User: The site on 7,8-dihydroneopterin aldolase from Thermomonas hydrothermalis mixes exposed nonpolar side chains with charged ones and open backbone groups. How can a minibinder cover the greasy parts while satisfying the polar ones?

Target: MTDVVFIEGLCLDAVIGVHAHERLAPQPLRLDIRMQFDTRRAAASDALSDALDYDAVARRLAEYVASTRFALVETLAERCAALILDEFGAERVQLRLAKPTALKSAAAVGVEIARARRSS

Starting binder: GEPELVRRFLEAFRQARPEGEREDQGEIVYVAYVEYRGRTLPMIHPVAEPLDEELIREAVRSLLARLQ

In silico complex, binder last:
Amino acid sequence: MTDVVFIEGLCLDAVIGVHAHERLAPQPLRLDIRMQFDTRRAAASDALSDALDYDAVARRLAEYVASTRFALVETLAERCAALILDEFGAERVQLRLAKPTALKSAAAVGVEIARARRSS
Amino acid sequence: GEPELVRRFLEAFRQARPEGEREDQGEIVYVAYVEYRGRTLPMIHPVAEPLDEELIREAVRSLLARLQ
């Protein structure tokens, strides 16, 4: 399956990072998310229940991310990917999680990961 | 400014009640909100640690840097 449902430029707030100025205050994060999901059933039925509901994904991620205080973006990205795979039925997820410039010399830093649902 | 916000967050945290466990970290926190220039500024502090004024100051600087 190659169909993708995507969310691009999702802005969420989270406490994330190891530095003192990051430990107590939320900071904006930017997420780009590509979710492999067969869209043919939804296209045939025109029913939301047959679709991957990207509004629901965005709301659930915002809720989850706001509840965390991880040190590493790697940890947060892993947990967000697992949440999508476990709760929304995507076959695979590609997720880019960026902190807006934590370095003066860069526009952003972050991670990009790809994960798949276990088939067993 | 920064000294005022630090003072207000310290006062808010001294009066806060612990909020429930965060989803998958098992951490109990205080949550504080301070109004500043028409914006609601959030901050959280772990219950298990004494109030850390320097850490609060660092967080205030970060919050102020994000205001436009």

Reply: All structures and effects here are computed, with no experiment to confirm them. Initially, the binder's third strand hydrogen-bonds to the backbone of target Leu24, its second helix lies along target Ala20 to Pro28, and a loop and its second strand reach toward target Arg69.

User: Binder Glu27, in the second strand, pairs with target Arg69. In the helix, Leu55 touches target Ala20, Arg23 and Leu24, and binder Ile56 also meets Leu24. What do E27K, L55F and I56M do?

Reply: Predicted affinity decreases sharply, so the starting binder remains the working design. No reliable pose emerges, though lysine may be repelled by Arg69.

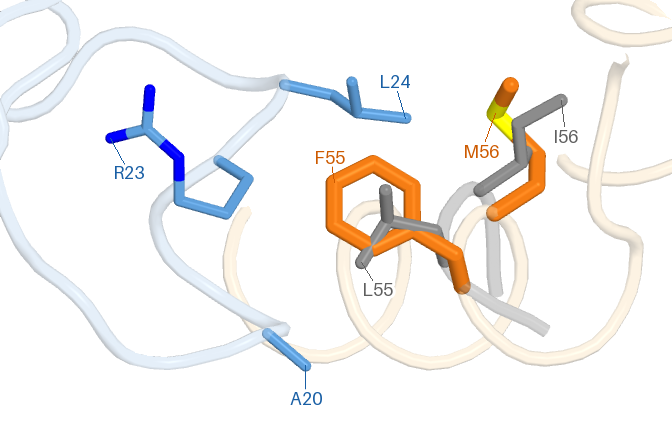
L55F and I56M overlaid on the earlier pose, with old side chains gray, new ones orange, and target Ala20, Arg23 and Leu24 blue. Throughout, dashed lines are the polar contacts of just the one model drawn; the description keeps to bonds found in a majority of the models.

User: What about S62M, L63Q and R66N in the helix? The serine touches target His21 and the leucine Ala25, while the arginine bonds to the Pro26 backbone and lies against Gln27 and Pro28.

Reply: The predicted effect is positive, and this becomes the working design. The pose shifts: binder Met62 spans target His21, Glu22, Ala25 and Gln27, the glutamine keeps Ala25, and the asparagine meets Pro28 and Pro100. Methionine's reach may outweigh salt bridges lost elsewhere, but its share is not isolated.

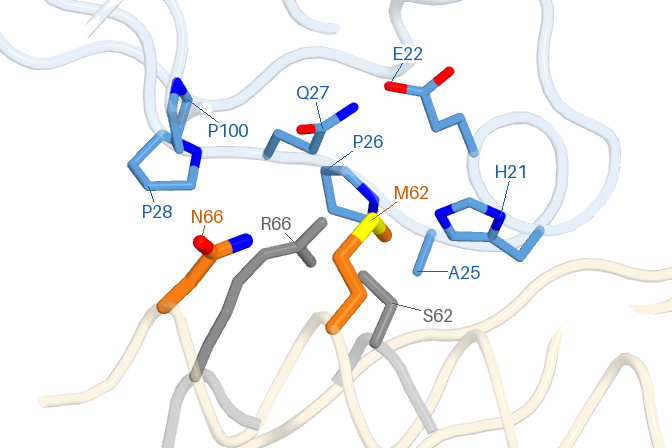
R66N and S62M beside target His21, Glu22, Ala25 to Pro28, and Pro100.

User: And P42L, I56K and E58N? The third-strand proline rests on target Pro26, the isoleucine grazes Leu24, and the helix glutamate hydrogen-bonds to His21.

Reply: This mutant is expected to be a much weaker binder. It has no dependable pose, so harm from shortening the partner of His21 is only a guess.

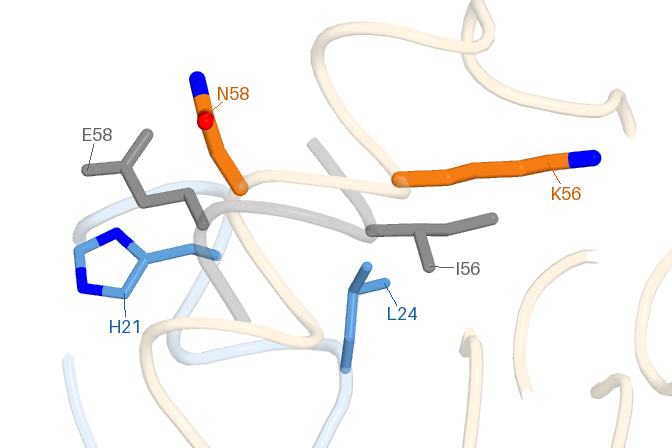
E58N and I56K overlaid on the earlier pose, near target His21 and Leu24.

User: Binder Ile44 makes the backbone bond to target Leu24 and touches its side chain, as does binder Ala59. What if I44V and A59K join I56V and E58L?

Reply: The set is computed to be highly unfavorable. The binder cannot be placed with confidence; perhaps a long, charged lysine fits poorly against Leu24.

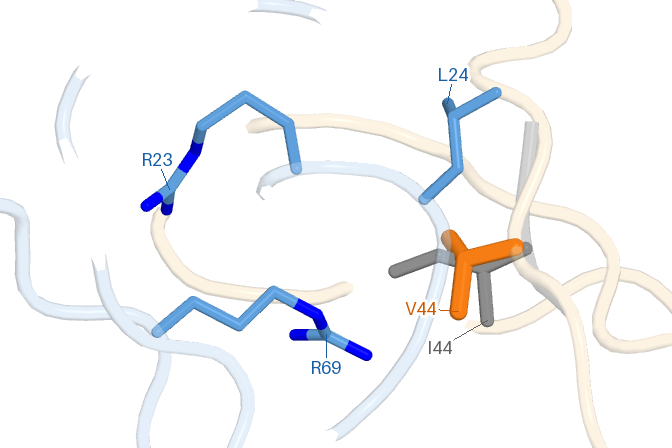
I44V overlaid on the earlier pose, with target Arg23, Leu24 and Arg69.

User: How do R22K, M43F and E58Q fare? The loop arginine sits near the like charge of target Arg69, the strand methionine covers Leu24, and the glutamate bonds to His21.

Reply: Predicted affinity decreases greatly. The lysine has no lasting contact, the phenylalanine touches target Leu24 and Ala25, and the glutamine meets His21 without the hydrogen bond. That lost bond or the rigid ring could be responsible.

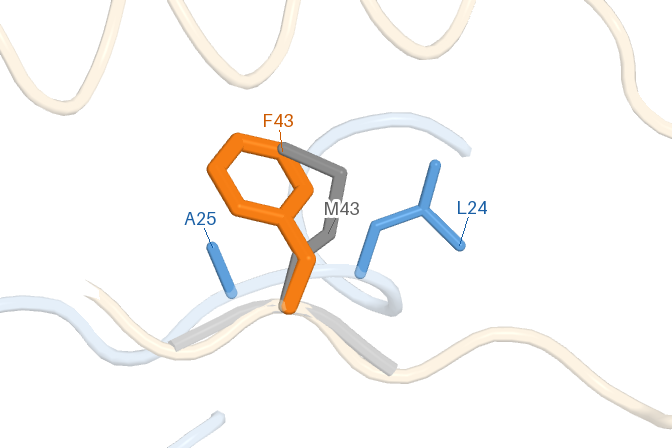
M43F with target Leu24 and Ala25.

User: Consider R22M, V29Y, I44T and L55F. Binder Val29, in the second strand, has no steady partner, while Leu55 now touches target Ala20, His21 and Leu24.

Reply: The predicted effect is strongly negative. The tyrosine reaches target Arg69, which the methionine only brushes. Threonine keeps the backbone bond to Leu24 but trades packing for another hydrogen bond, and phenylalanine retains only Ala20. Uncovering Leu24 is a plausible cost.

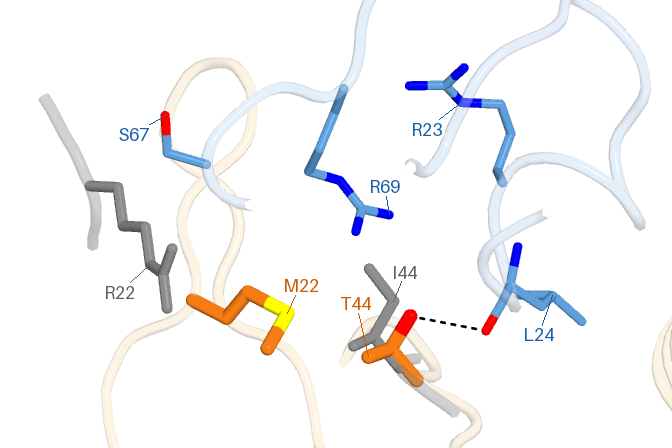
I44T and R22M with target Arg23, Leu24, Ser67 and Arg69.

User: What of the strand mutations E21M, I28L and H45Q? The histidine skims target Leu24, and the other two have no stable contact.

Reply: Predicted affinity increases, and all three enter the working design. None of the new side chains steadily touches the target, so contacts do not explain the gain.

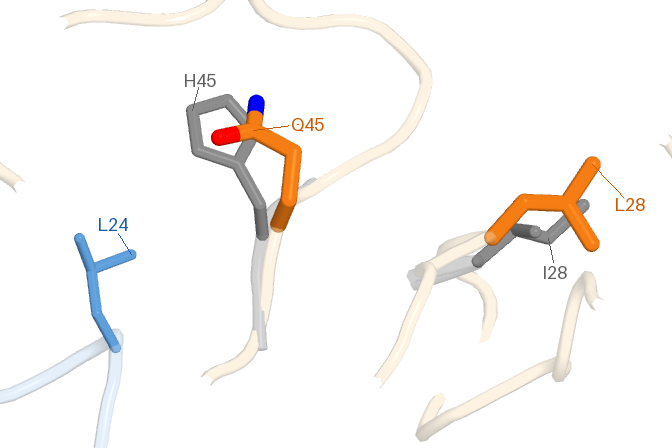
H45Q and I28L, shown with target Leu24.

User: Binder Glu58, Ala59 and Asn66 now touch target His21, Leu24 and Pro28, respectively. What follows from E58I, A59V and N66T?

Reply: A much weaker binder is expected. Those contacts persist and the valine adds His21, but binder Met43 loses target Leu24, and binder Met62 loses target His21 and Glu22. Three beta-branched residues, which generally suit helices poorly, may disturb the fit.

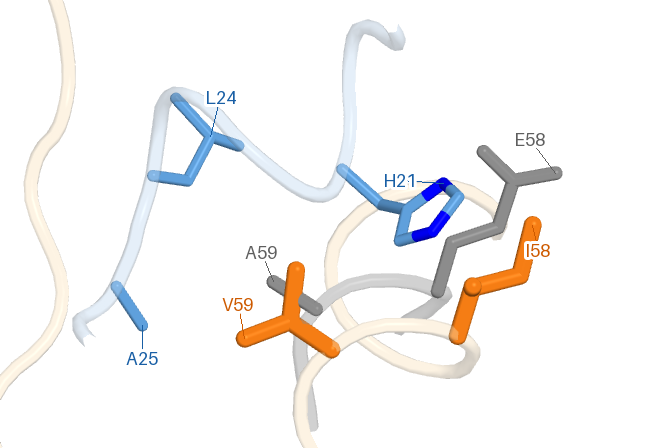
A59V and E58I beside target His21, Leu24 and Ala25.

User: And G20P, R22G, P42K and I44V? The glycine and arginine currently lack steady contacts, the proline rests on target Pro26, and the isoleucine holds Leu24.

Reply: This combination is computed to be favorable and becomes the working design. Binder Gly22 forms a backbone bond with target Ser67. The lysine keeps target Pro26, the valine keeps Leu24 and adds Arg69, and the new proline makes no stable contact. Binder Met21 gains target Ser67 and Arg69, and binder Glu23 gains target Phe70, although binder Asp24 and Ala59 lose Arg69 and Leu24, respectively. Glycine's flexibility may let the loop settle closer.

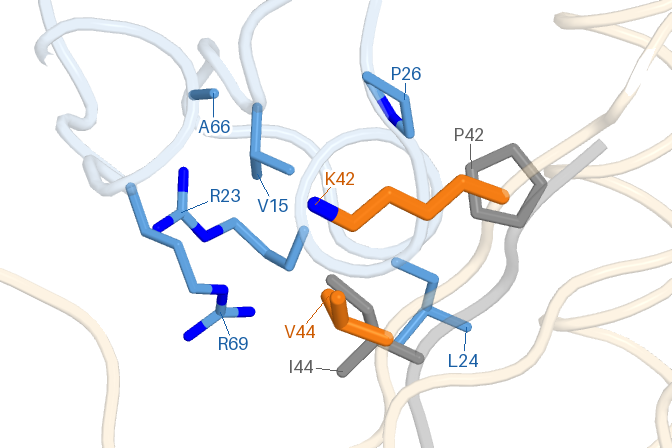
I44V and P42K with target Val15, Leu24, Pro26 and Arg69.

User: What happens with M43F, Q63R and N66S? The methionine covers target Leu24, the glutamine Ala25, and the asparagine Pro28 and Pro100.

Reply: Predicted affinity decreases steeply. The arginine gains a salt bridge to target Asp13, but the phenylalanine moves to Ala25 and the serine keeps only Pro28. Binder Lys42 and Met62 also lose contacts, suggesting that the new charge pair cannot repay the lost packing.

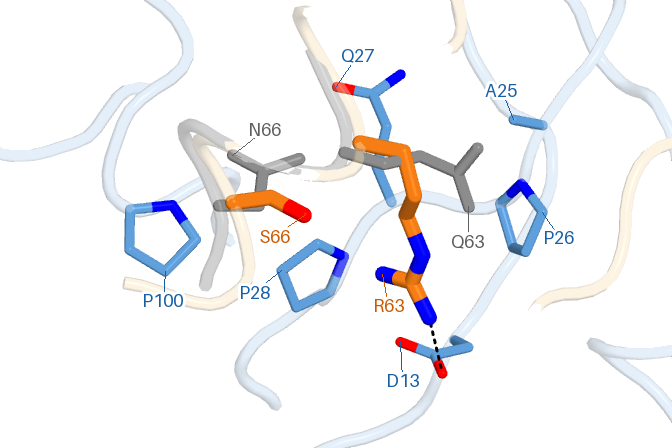
Q63R and N66S with target Asp13, Ala25, Pro28 and Pro100.

User: How about M21E, V44I and Q45T? The methionine lies on target Ser67 and Arg69, the valine on Leu24 and Arg69, and the glutamine grazes Leu24.

Reply: The predicted effect is negative. The glutamate pairs with Arg69, while the isoleucine keeps only its backbone bond. The binder loop loses its links to target Ser67, Phe70 and Arg79, which may cost more than the salt bridge returns.

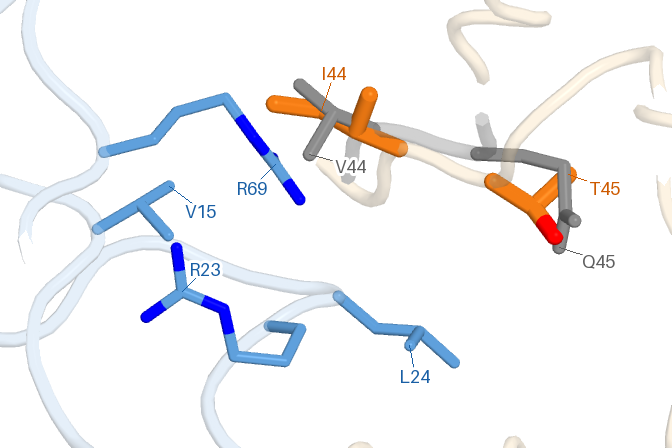
V44I and Q45T with target Val15, Arg23, Leu24 and Arg69.

User: Binder Lys42 touches target Pro26, and binder Glu58 and Ala59 both meet target His21. What do K42M, E58L and A59V give?

Reply: They are computed to be very unfavorable. The valine touches target His21 and Leu24, but the other two make only glancing contacts, and binder Met62 loses target Glu22, Ala25 and Gln27. Extra bulk at position 59 might displace the helix.

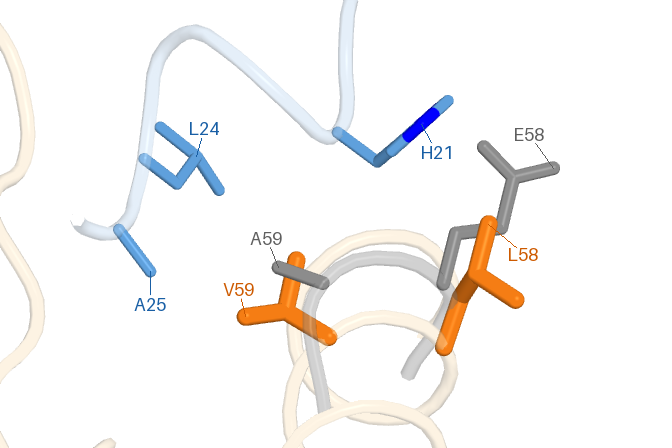
A59V and E58L near target His21, Leu24 and Ala25.

User: Take M21R, L55I, Q63L and N66Q. In order, the old residues touch target Ser67 and Arg69; Ala20 and Leu24; Ala25; and Pro28 and Pro100.

Reply: This mutant is expected to bind far more weakly. The arginine adds bonds to the backbone of target Ala66 and Thr68, and the glutamine bonds to Pro26 but loses Pro100. The other two keep their partners. Again the loop releases target Ser67, Phe70 and Arg79, a possible cause.

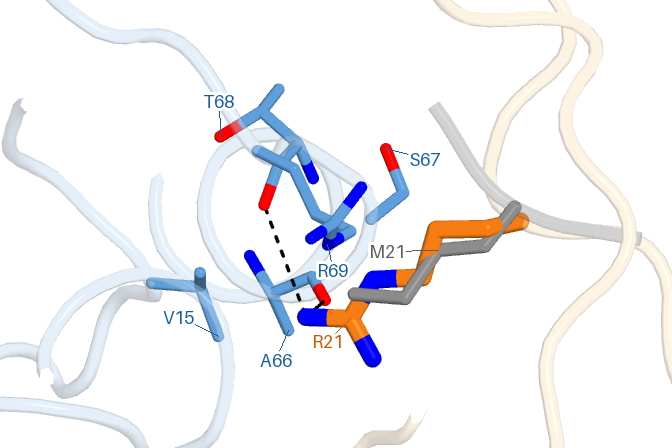
M21R beside target Val15 and Ala66 to Arg69.

User: Binder Glu23 touches target Phe70 and pairs with Arg79, while binder Glu27 again pairs with target Arg69. What about E23S and E27D, with V44I and L55F?

Reply: The predicted effect is large and negative. Aspartate preserves the salt bridge and isoleucine adds target Val15, but serine holds nothing and phenylalanine loses Leu24. Those two losses probably matter.

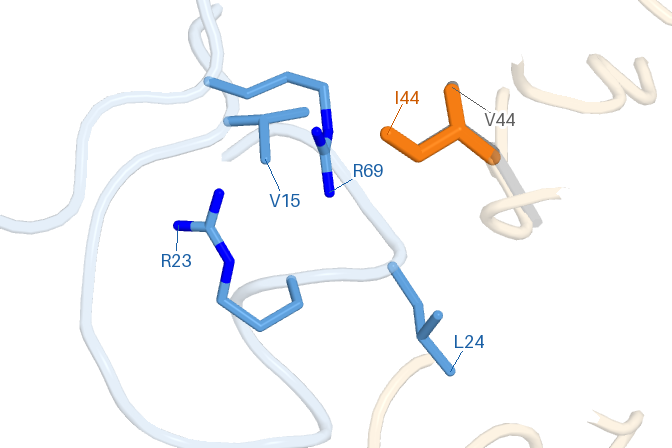
V44I among target Val15, Arg23, Leu24 and Arg69.

User: Suppose M21R comes with I56L and M62A. The isoleucine only brushes target Leu24, and binder Met62 spans target His21, Glu22, Ala25 and Gln27.

Reply: Predicted affinity decreases drastically, with no trustworthy pose. Alanine is presumably too short to cover methionine's patch, though the other mutations may contribute.

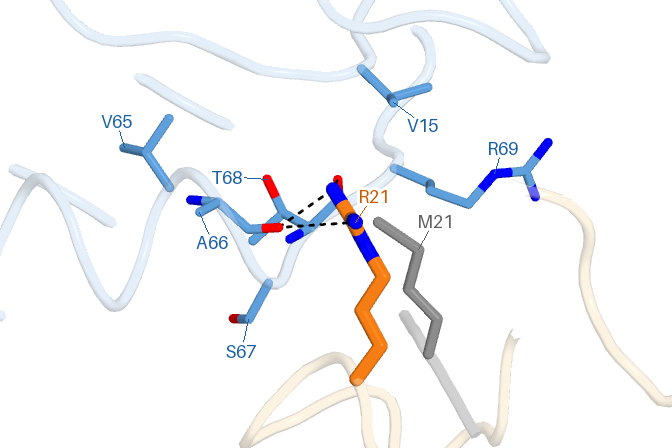
M21R with target Val15 and Val65 to Arg69.

User: And M21I, E58L and N66R? These replace the partners of target Ser67 and Arg69, of His21, and of Pro28 and Pro100.

Reply: The result is computed to be strongly unfavorable. Isoleucine adds target Thr68, leucine keeps His21, and arginine exchanges Pro100 for Gln27. The damage may lie elsewhere: binder Glu23 loses target Phe70 and Arg79, and binder Val44 loses its packing against target Leu24.

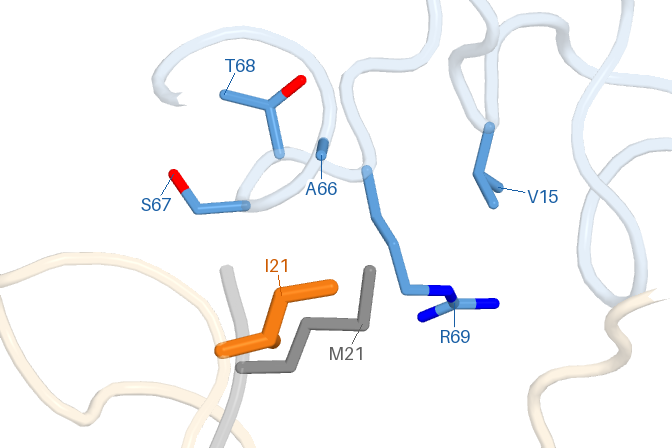
M21I near target Ser67, Thr68 and Arg69.

User: What do the aromatics K42F, M43F, L55W and A59Y do? The old residues touch target Pro26; Leu24; Ala20 and Leu24; and His21.

Reply: A far weaker binder is expected. No convincing pose appears, possibly because four rings overcrowd a surface fitted by smaller or more flexible side chains.

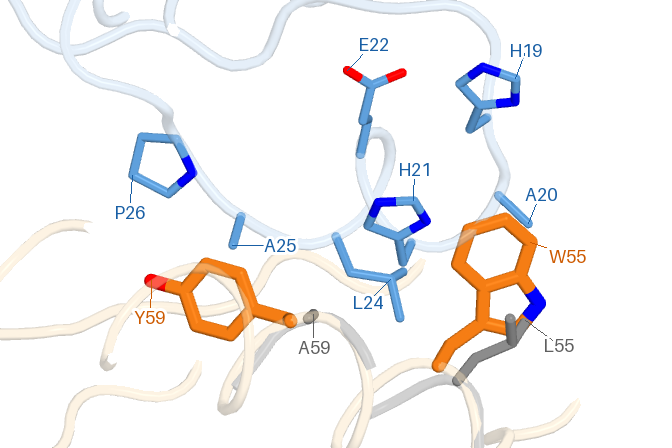
L55W and A59Y overlaid on the earlier pose, around target Ala20, His21 and Leu24.

User: What about E27R, I56V and A59S? The glutamate pairs with target Arg69, the isoleucine skims Leu24, and the alanine touches His21.

Reply: The predicted effect is heavily negative. The pose is uncertain, but turning a salt bridge into two neighboring positive charges is a likely penalty.

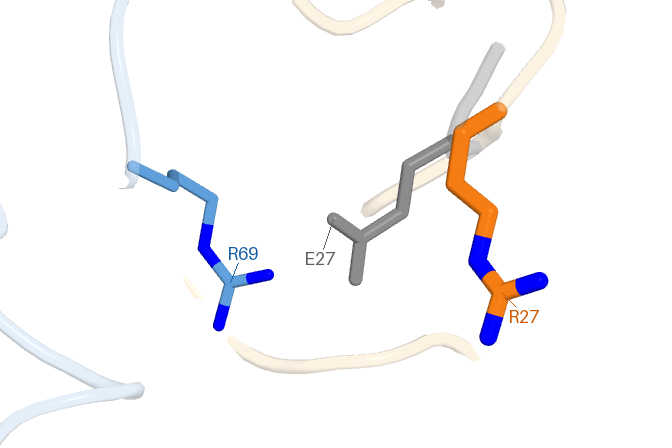
E27R overlaid on the earlier pose, beside target Arg69.

User: Which design comes out best, and what does this target want?

Reply: The best carries S62M, L63Q and R66N; E21M, I28L and H45Q; and G20P, R22G, P42K and I44V. It is expected to be a much stronger binder than the start, with a confidently modelled interface.

Final binder: GEPELVRRFLEAFRQARPEPMGEDQGELVYVAYVEYRGRTLKMVQPVAEPLDEELIREAVRMQLANLQ

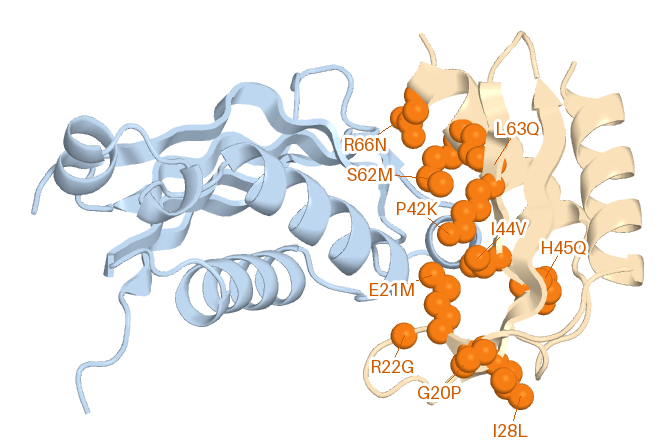
The final complex, with the target pale blue, the binder pale orange, and side chains that differ from the start as orange spheres.

Because the mutations come in groups, preferences at single positions are inferences. The predictions favor a backbone bond from binder Val44 to target Leu24, surrounded by nonaromatic, nonpolar side chains at binder positions 43, 44 and 55. Along the binder helix, they favor Glu58 and a small Ala59 against target His21, a long, flexible methionine at 62, and glutamine and asparagine at 63 and 66 against target Ala25, Pro28 and Pro100. Around the binder loop, they favor Met21 and Gly22 against target Ser67, with glutamates at 23 and 27 facing target Arg79 and Arg69.

They disfavor aromatics at binder positions 43 and 55, positive charge at 27, replacement of Glu58 or Ala59, and new polar bonds that come at the expense of existing packing or the loop's hold on the target.